The chemical problem at this site on the bacterial pyruvoyl-dependent arginine decarboxylase AaxB is its mixed surface. Greasy side chains sit beside serines, a glutamine, a histidine and exposed backbone, so a binder has to cover the nonpolar parts while finding partners for the polar groups it takes away from water.

Target sequence: MMPTPELYTLVAAAAEGEKGLTAFDQALLKAGVGNVNLITVSSILPPGAEFVEELEIPPGSLLPIAYGSITSSQPGAIIAAAVAVGIGPDNNEYGVIMEFSGHCTRQEAEDEVKQMVTEAFQYRGRELKEIKVASVEHRVVRCGSVFAGIPLWYK

Starting minibinder, 68 residues: MRYLVRVQYWVRKKGKRYPRYFYFYFDAKDEEEKFGIDDRAYELEKKKGILKKYPNIPYKITKTPVPV

In silico complex, binder last:
């Protein structure tokens, strides 16, 4: 049984590569999550999780993370990824994580993911106090990848 | 592996946004070929005229493995 994570942060990065896998791997490395195995979580920030600016994650760890990513081989294409977490007034309640990526600007991805968080709180009948966001935009040269994620970790 | 790919994008009418969808199948023999799904989705958006009308719309790609 995996314990409930206690910490979170937000990361975003973009990279070029010769091929899609290489571009994606390099984006993960720049985001600080390239030497771990990603275990995808859906949309819930654990109750009481504390924000930290950086996480120290041992290489080879199994990392719970919500993320968005897109890769393109179209030179000149603009791609973006964004993640957001919504937090209510009571820090002991769970939060909501949303992610988005696409052929769009960074601002368009941010606007979409913020709207998704807002709607998620509206449907739950909960007050939204704060949204934290991370995003990245990249103009593709050869093969580009963008990544935005909210890794969850332990004290 | 064969994937059922769903492309979801949004259009705006009278200040509200509405989802739109299209689907295609994609065969990928390994993880590298799987990244070709993103490029194929973009090509289809161009062919369907979506990008001509909405050149920088946000969209989401979902890739679901299916039996061959």
């Amino acid at each position: 049984m995996m314990p409930t994570p206690e910490l979170y942060t937000l990361v975003a990065a973009a990279a070029e590569g010769e091929k899609g896998l290489t571009a994606f791997d390099q984006a993960l490395l720049k985001a600080g999550v390239g030497n771990v195995n990603l275990i995808t979580v859906s949309s819930i920030l654990p109750p009481g999780a504390e924000f930290v600016e950086e996480l120290e994650i041992p290489p080879g760890s199994l990392l719970p993370i919500a993320y968005g990513s897109i890769t393109s081989s179209q030179p000149g294409a603009i791609i973006a990824a964004a993640v957001a977490v919504g937090i209510g007034p009571d820090n002991n309640e769970y939060g909501v994580i949303m992610e988005f990526s696409g052929h769009c600007t960074r601002q368009e991805a941010e606007d979409e993911v913020k709207q998704m968080v807002t709607e998620a709180f509206q449907y739950r009948g909960r007050e939204l106090k704060e949204i934290k966001v991370a995003s990245v935009e990249h103009r593709v040269v050869r093969c580009g990848s963008v990544f935005a994620g909210i890794p969850l970790w332990y004290k | 592996m064969r994937y059922l790919v769903r492309v979801q994008y949004w259009v705006r009418k009278k200040g509200k946004r509405y989802p739109r969808y299209f689907y295609f199948y994609f065969d990928a023999k390994d993880e590298e070929e799987k990244f070709g799904i993103d490029d194929r989705a973009y090509e289809l958006e161009k062919k369907k005229g979506i990008l001509k009308k909405y050149p920088n719309i946000p969209y989401k790609i979902t890739k679901t493995p299916v039996p061959v």

All structures and binding changes here are a model's predictions, not observations. Each round edits the reference, meaning the best design so far, and edited positions always belong to the binder.

## Round 1: positions 35, 39 and 58

With F to V at position 35, D to Y at 39 and P to Y at 58, the predicted hold is far looser than the reference's. In the binder's helix, F35 rests against target G20, L21, F24 and T71, and D39 hydrogen-bonds to target S73; loop residue P58 meets target F100. The variant cannot be placed reliably, and any of these edits could be responsible.

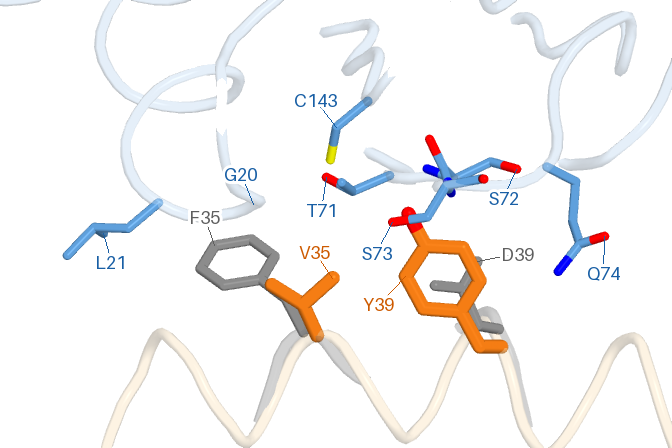
D to Y at 39 and F to V at 35 on the earlier pose, with old side chains gray, new ones orange, and target residues including L21, T71 and S73 blue. Here and below, any dashes link polar atoms that lie close in one sampled model; the discussion ignores those that don't recur across predictions.

## Round 2: positions 42 and 57

Y to L at position 42 with I to G at 57 is predicted to reduce affinity. Helix residue Y42 lies against target Q74 and H103, while loop residue I57 only grazes that histidine. No dependable pose emerges, but losing the ring or loosening the loop with glycine could explain the drop.

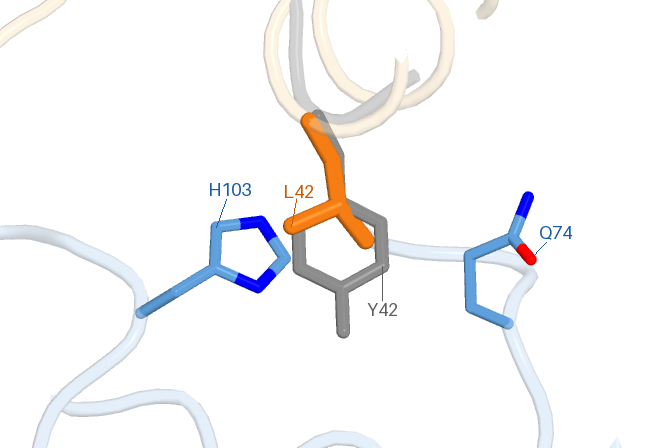
Y to L at 42, beside target Q74 and H103.

## Round 3: positions 31, 42 and 60

With E to L at position 31, Y to F at 42 and K to T at 60, predicted binding surpasses the reference's, and all three carry forward. Strand residue K60 hardly reached the target, whereas T60 sits against target F100 and hydrogen-bonds to the S101 backbone. Threonine suits strands, making it a plausible contributor, though it is not tested alone.

F42 keeps target Q74 but leaves H103, and position 31 has no stable contact either way. Binder D38 and D39 gain bonds to target H103 and Q74 respectively, while some contacts go, including binder R17's salt bridge to target E119.

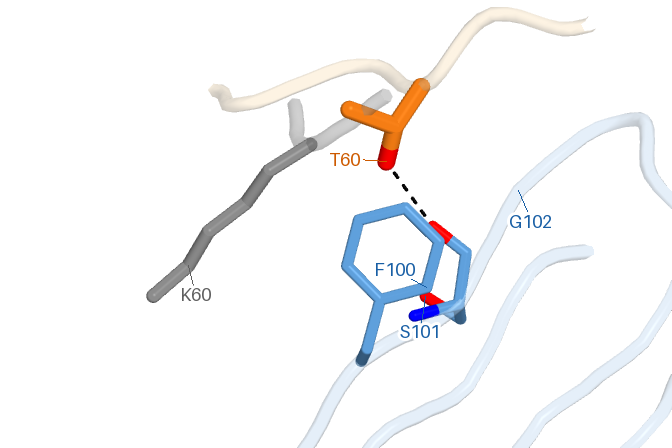
K to T at 60, with target F100, S101 and G102.

## Round 4: positions 35 and 62

Introduce F to D at position 35 and T to I at 62, and you get a steep decline in predicted binding. Strand residue T62 has no lasting target contact, so suspicion falls on replacing F35 with a charge beside the target's greasy L21 and F24. There is no trustworthy pose to confirm that.

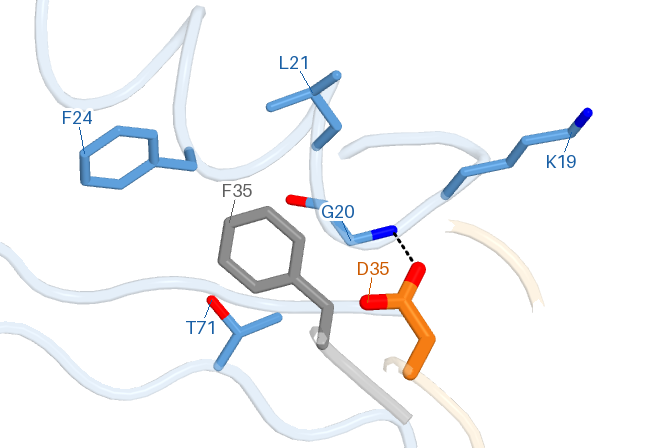
F to D at 35, with target G20, L21, F24 and T71.

## Round 5: positions 26 and 59

Next come F to Y at position 26 and Y to F at 59. Predicted affinity improves greatly, and both join the reference. Strand position 26 makes no steady contact before or after. F59 loses the tyrosine's side-chain hydrogen bond to target H103 but keeps the packing and backbone-to-backbone bond there.

Binder L31 now meets target L21, while binder D38 stops leaning on target H103 and binder D39 releases the target's S73 backbone. Perhaps the hydroxyl at 59 was costly to bury, but the contacts do not clearly explain so large a gain.

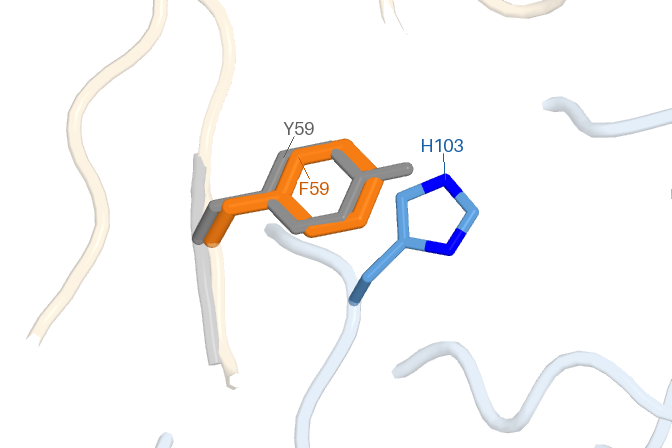
Y to F at 59, beside target H103.

## Round 6: positions 10 and 42

For W to Y at position 10 with F to H at 42, the computed verdict is destabilizing for binding. Strand residue W10 reaches target F100, but the smaller tyrosine does not, and binder T60 loses its bond to target S101. H42 touches target H103 as well as Q74, which evidently does not rescue the pair.

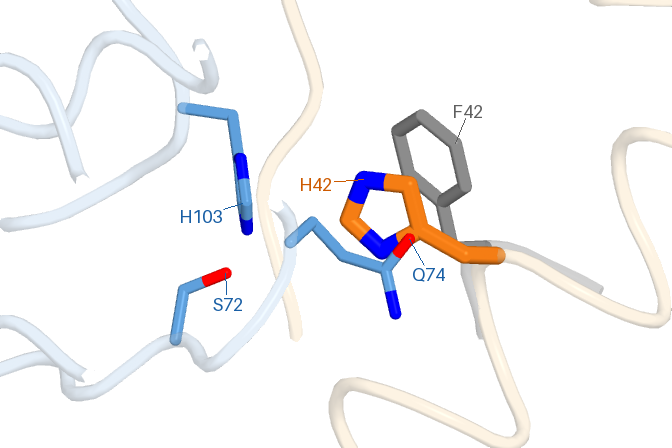
F to H at 42, with target S72, Q74 and H103.

## Round 7: positions 32, 59 and 60

E to D at position 32, F to Y at 59 and T to K at 60 give a far looser predicted hold. Helix residue E32 hydrogen-bonds to the target backbone at G20 and L21; the shorter aspartate keeps only the L21 bond. Y59 bonds to target H103 through its side chain but loses the backbone pairing, and K60 trades target F100 and S101 for a salt bridge to E99. Binder D38 also loses target S72 and H103, so the new contacts seem poor compensation.

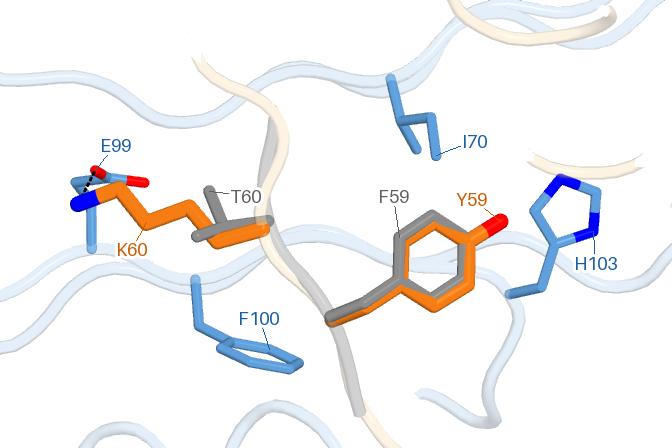
F to Y at 59 and T to K at 60, with the old binder laid onto the new pose near target I70, E99, F100 and H103.

## Round 8: positions 13, 42 and 58

K to Y at position 13, F to L at 42 and P to R at 58 are predicted to reduce affinity sharply. In the reference, strand residue K13 has no stable target contact, F42 meets target Q74, and P58 brushes target H103, C104 and E108. The variant's placement is uncertain; losing the ring or proline's rigidity may matter.

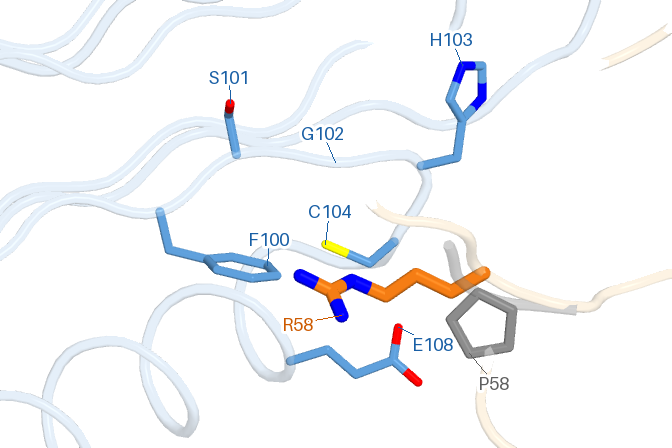
P to R at 58 on the earlier pose, near target H103, C104 and E108.

## Round 9: positions 38 and 58

With D to G at position 38 and P to D at 58, predicted binding trails the reference's badly. Glycine removes the side chain that bonds to target S72 and H103 and tends to weaken helices, while D58 might repel target E108. Without a credible pose, both explanations are inferences.

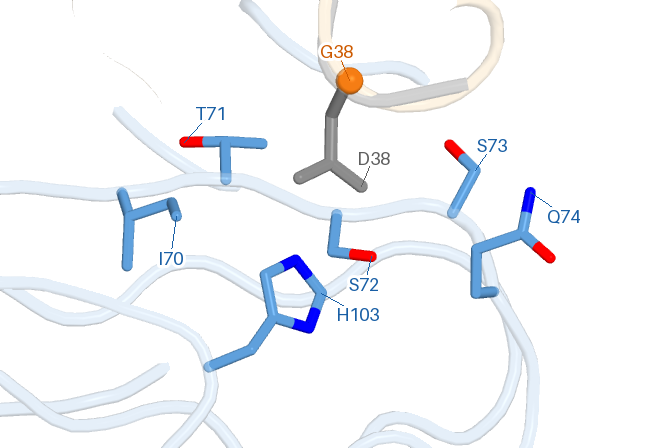
D to G at 38 on the earlier pose, near target T71, S72 and H103.

## Round 10: positions 38 and 39

Introduce D to N at position 38 and D to E at 39, and predicted binding falls a long way. D38 bonds to target S72 and H103, and D39 to target Q74. Although these edits look conservative, no convincing complex results, suggesting that charge at 38, reach at 39, or both are important.

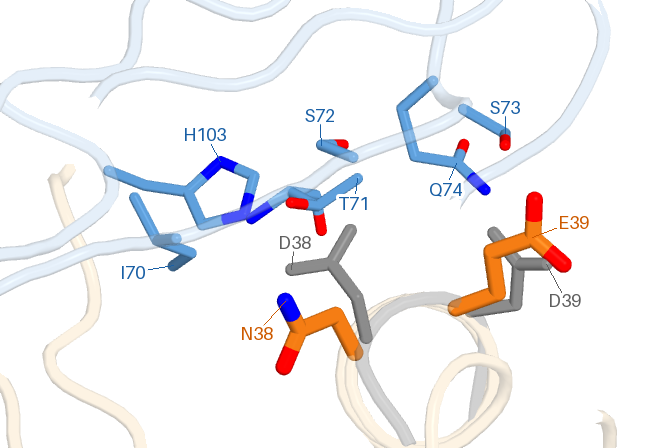
D to N at 38 and D to E at 39 on the earlier pose, near target S72, Q74 and H103.

## Round 11: positions 45 and 57

Next come E to L at position 45 and I to A at 57. Predicted affinity improves, and both are kept. Helix position 45 has no persistent target contact either way, and A57 gives up a glancing touch on target H103. The contacts do not explain the gain, which may arise within the binder's own fold.

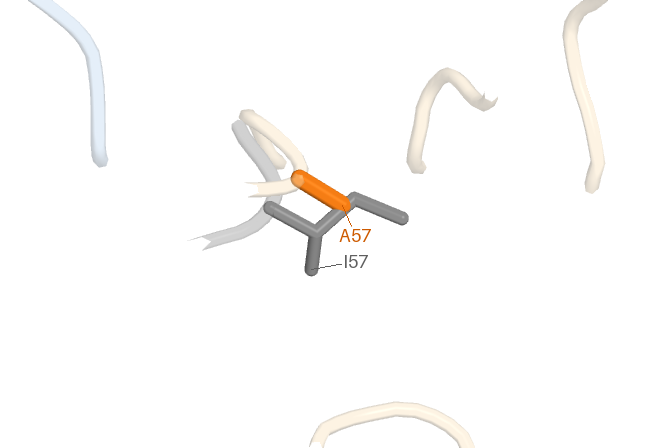
I to A at 57, with no target residue close enough to draw.

## Round 12: positions 38, 39 and 42

For D to H at position 38, D to N at 39 and F to E at 42, the computed verdict is strongly destabilizing for binding. The edits replace the aspartates bonding to target S72, H103 and Q74, plus the ring now lying against the latter two. The model cannot settle on a pose, and blame cannot be divided.

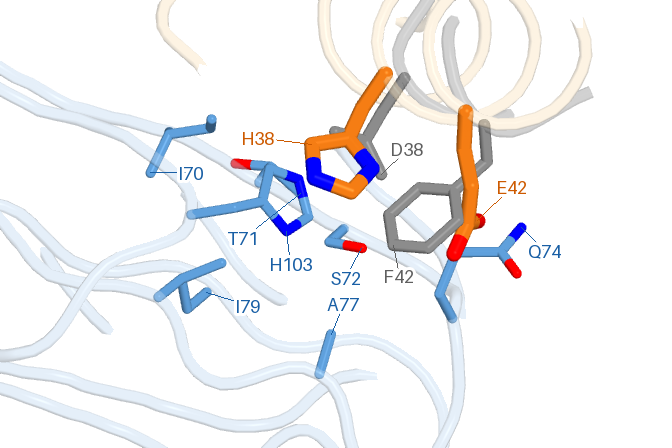
D to H at 38 and F to E at 42 on the earlier pose, near target S72, Q74 and H103.

## Round 13: positions 32, 35 and 58

E to D at position 32, F to S at 35 and P to R at 58 leave the predicted hold much looser. The new geometry is unresolved, but serine presumably cannot cover target L21 and F24 as F35 does. E32's bonds to the target backbone and P58's contact with target E108 are also at risk.

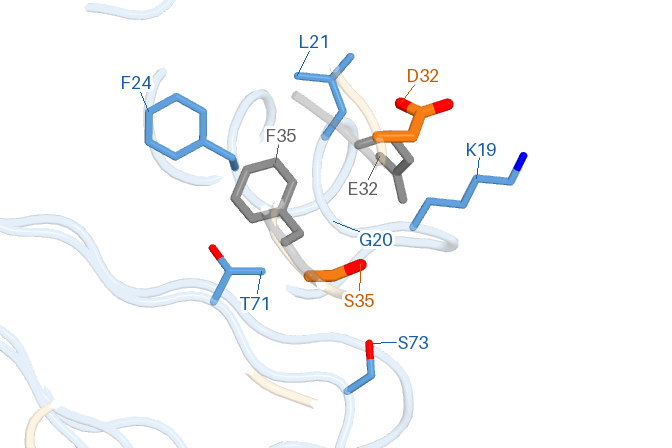
F to S at 35 and E to D at 32 on the earlier pose, near target K19, G20, L21 and F24.

## Round 14: positions 35 and 38

F to A at position 35 with D to T at 38 is predicted to reduce affinity greatly. A35 touches target T71 and S72 but abandons G20, L21 and F24. T38 exchanges target S72 and H103 for I70 and the T71 backbone. Binder K34 moves against target F24 and T71, while the unedited E32 loses its target contacts, suggesting that the helix sits differently.

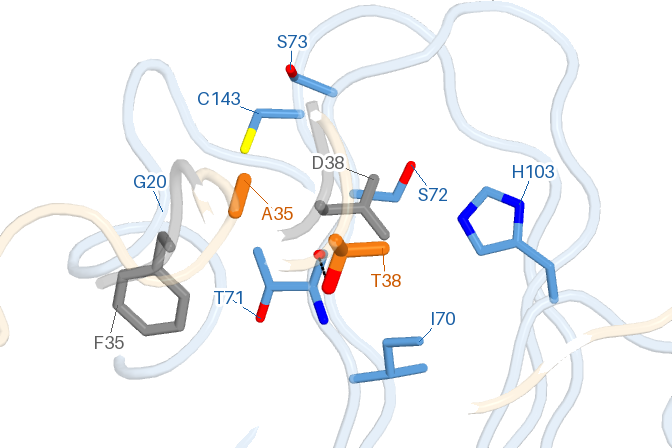
D to T at 38 and F to A at 35, with target I70, T71, S72 and H103.

## Round 15: positions 38 and 60

With D to N at position 38 and T to I at 60, predicted binding falls far behind the reference's. Asparagine removes the charge beside target S72 and H103, and isoleucine lacks a hydroxyl to offer the target's S101 backbone. Either could matter, and no reliable structure distinguishes them.

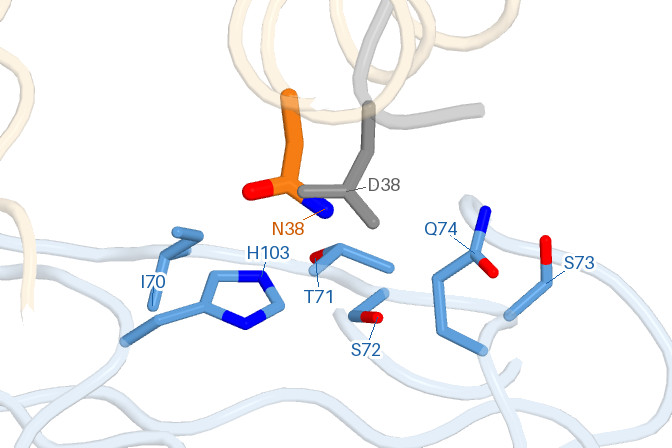
D to N at 38, with target S72, Q74 and H103.

## Round 16: positions 32, 35 and 38

Introduce E to D at position 32, F to S at 35 and D to E at 38, and you get a large decline in predicted binding. The acids keep their charge but change reach, which may spoil bonds to target G20, S72 and H103, and the ring covering target L21 and F24 disappears. How this variant would sit is unclear.

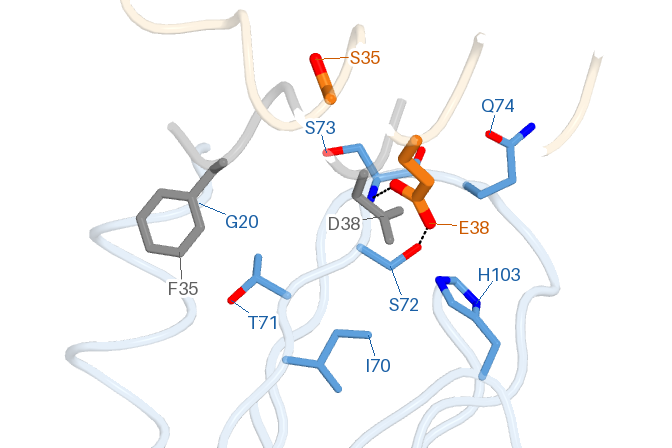
D to E at 38 and F to S at 35, with target G20, T71, S72 and H103.

## What the predictions favor

The best design is the reference from round 11, carrying Y26, L31, F42, L45, A57, F59 and T60. It is predicted to bind far better than the start, with a confidently modelled interface.

Final sequence: MRYLVRVQYWVRKKGKRYPRYFYFYYDAKDLEEKFGIDDRAFELLKKKGILKKYPNAPFTITKTPVPV

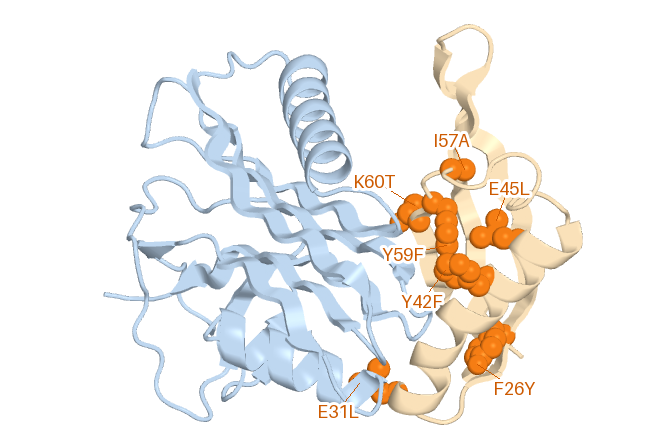
The whole final complex, with the target pale blue, the binder pale orange and side chains that differ from the start as orange spheres.

Along the binder's helix, the predictions favor a large hydrophobic ring at 35 over target L21 and F24, with leucine at 31 alongside, and glutamate at 32 to reach the target's G20 and L21 backbone. Short acids at 38 and 39 suit target S72, H103 and Q74, with phenylalanine at 42 against the latter two.

On the binder's strands, they favor tryptophan at 10 against target F100, phenylalanine at 59 against target H103, and threonine at 60 for the target's S101 backbone. Proline stays at loop position 58.

They disfavor small or polar residues at 35, replacing either aspartate, shortening 32 and dropping the ring at 42. Because every round combines edits, these preferences are inferred, and they are best supported at 35 and 38, where every replacement accompanies a large predicted loss.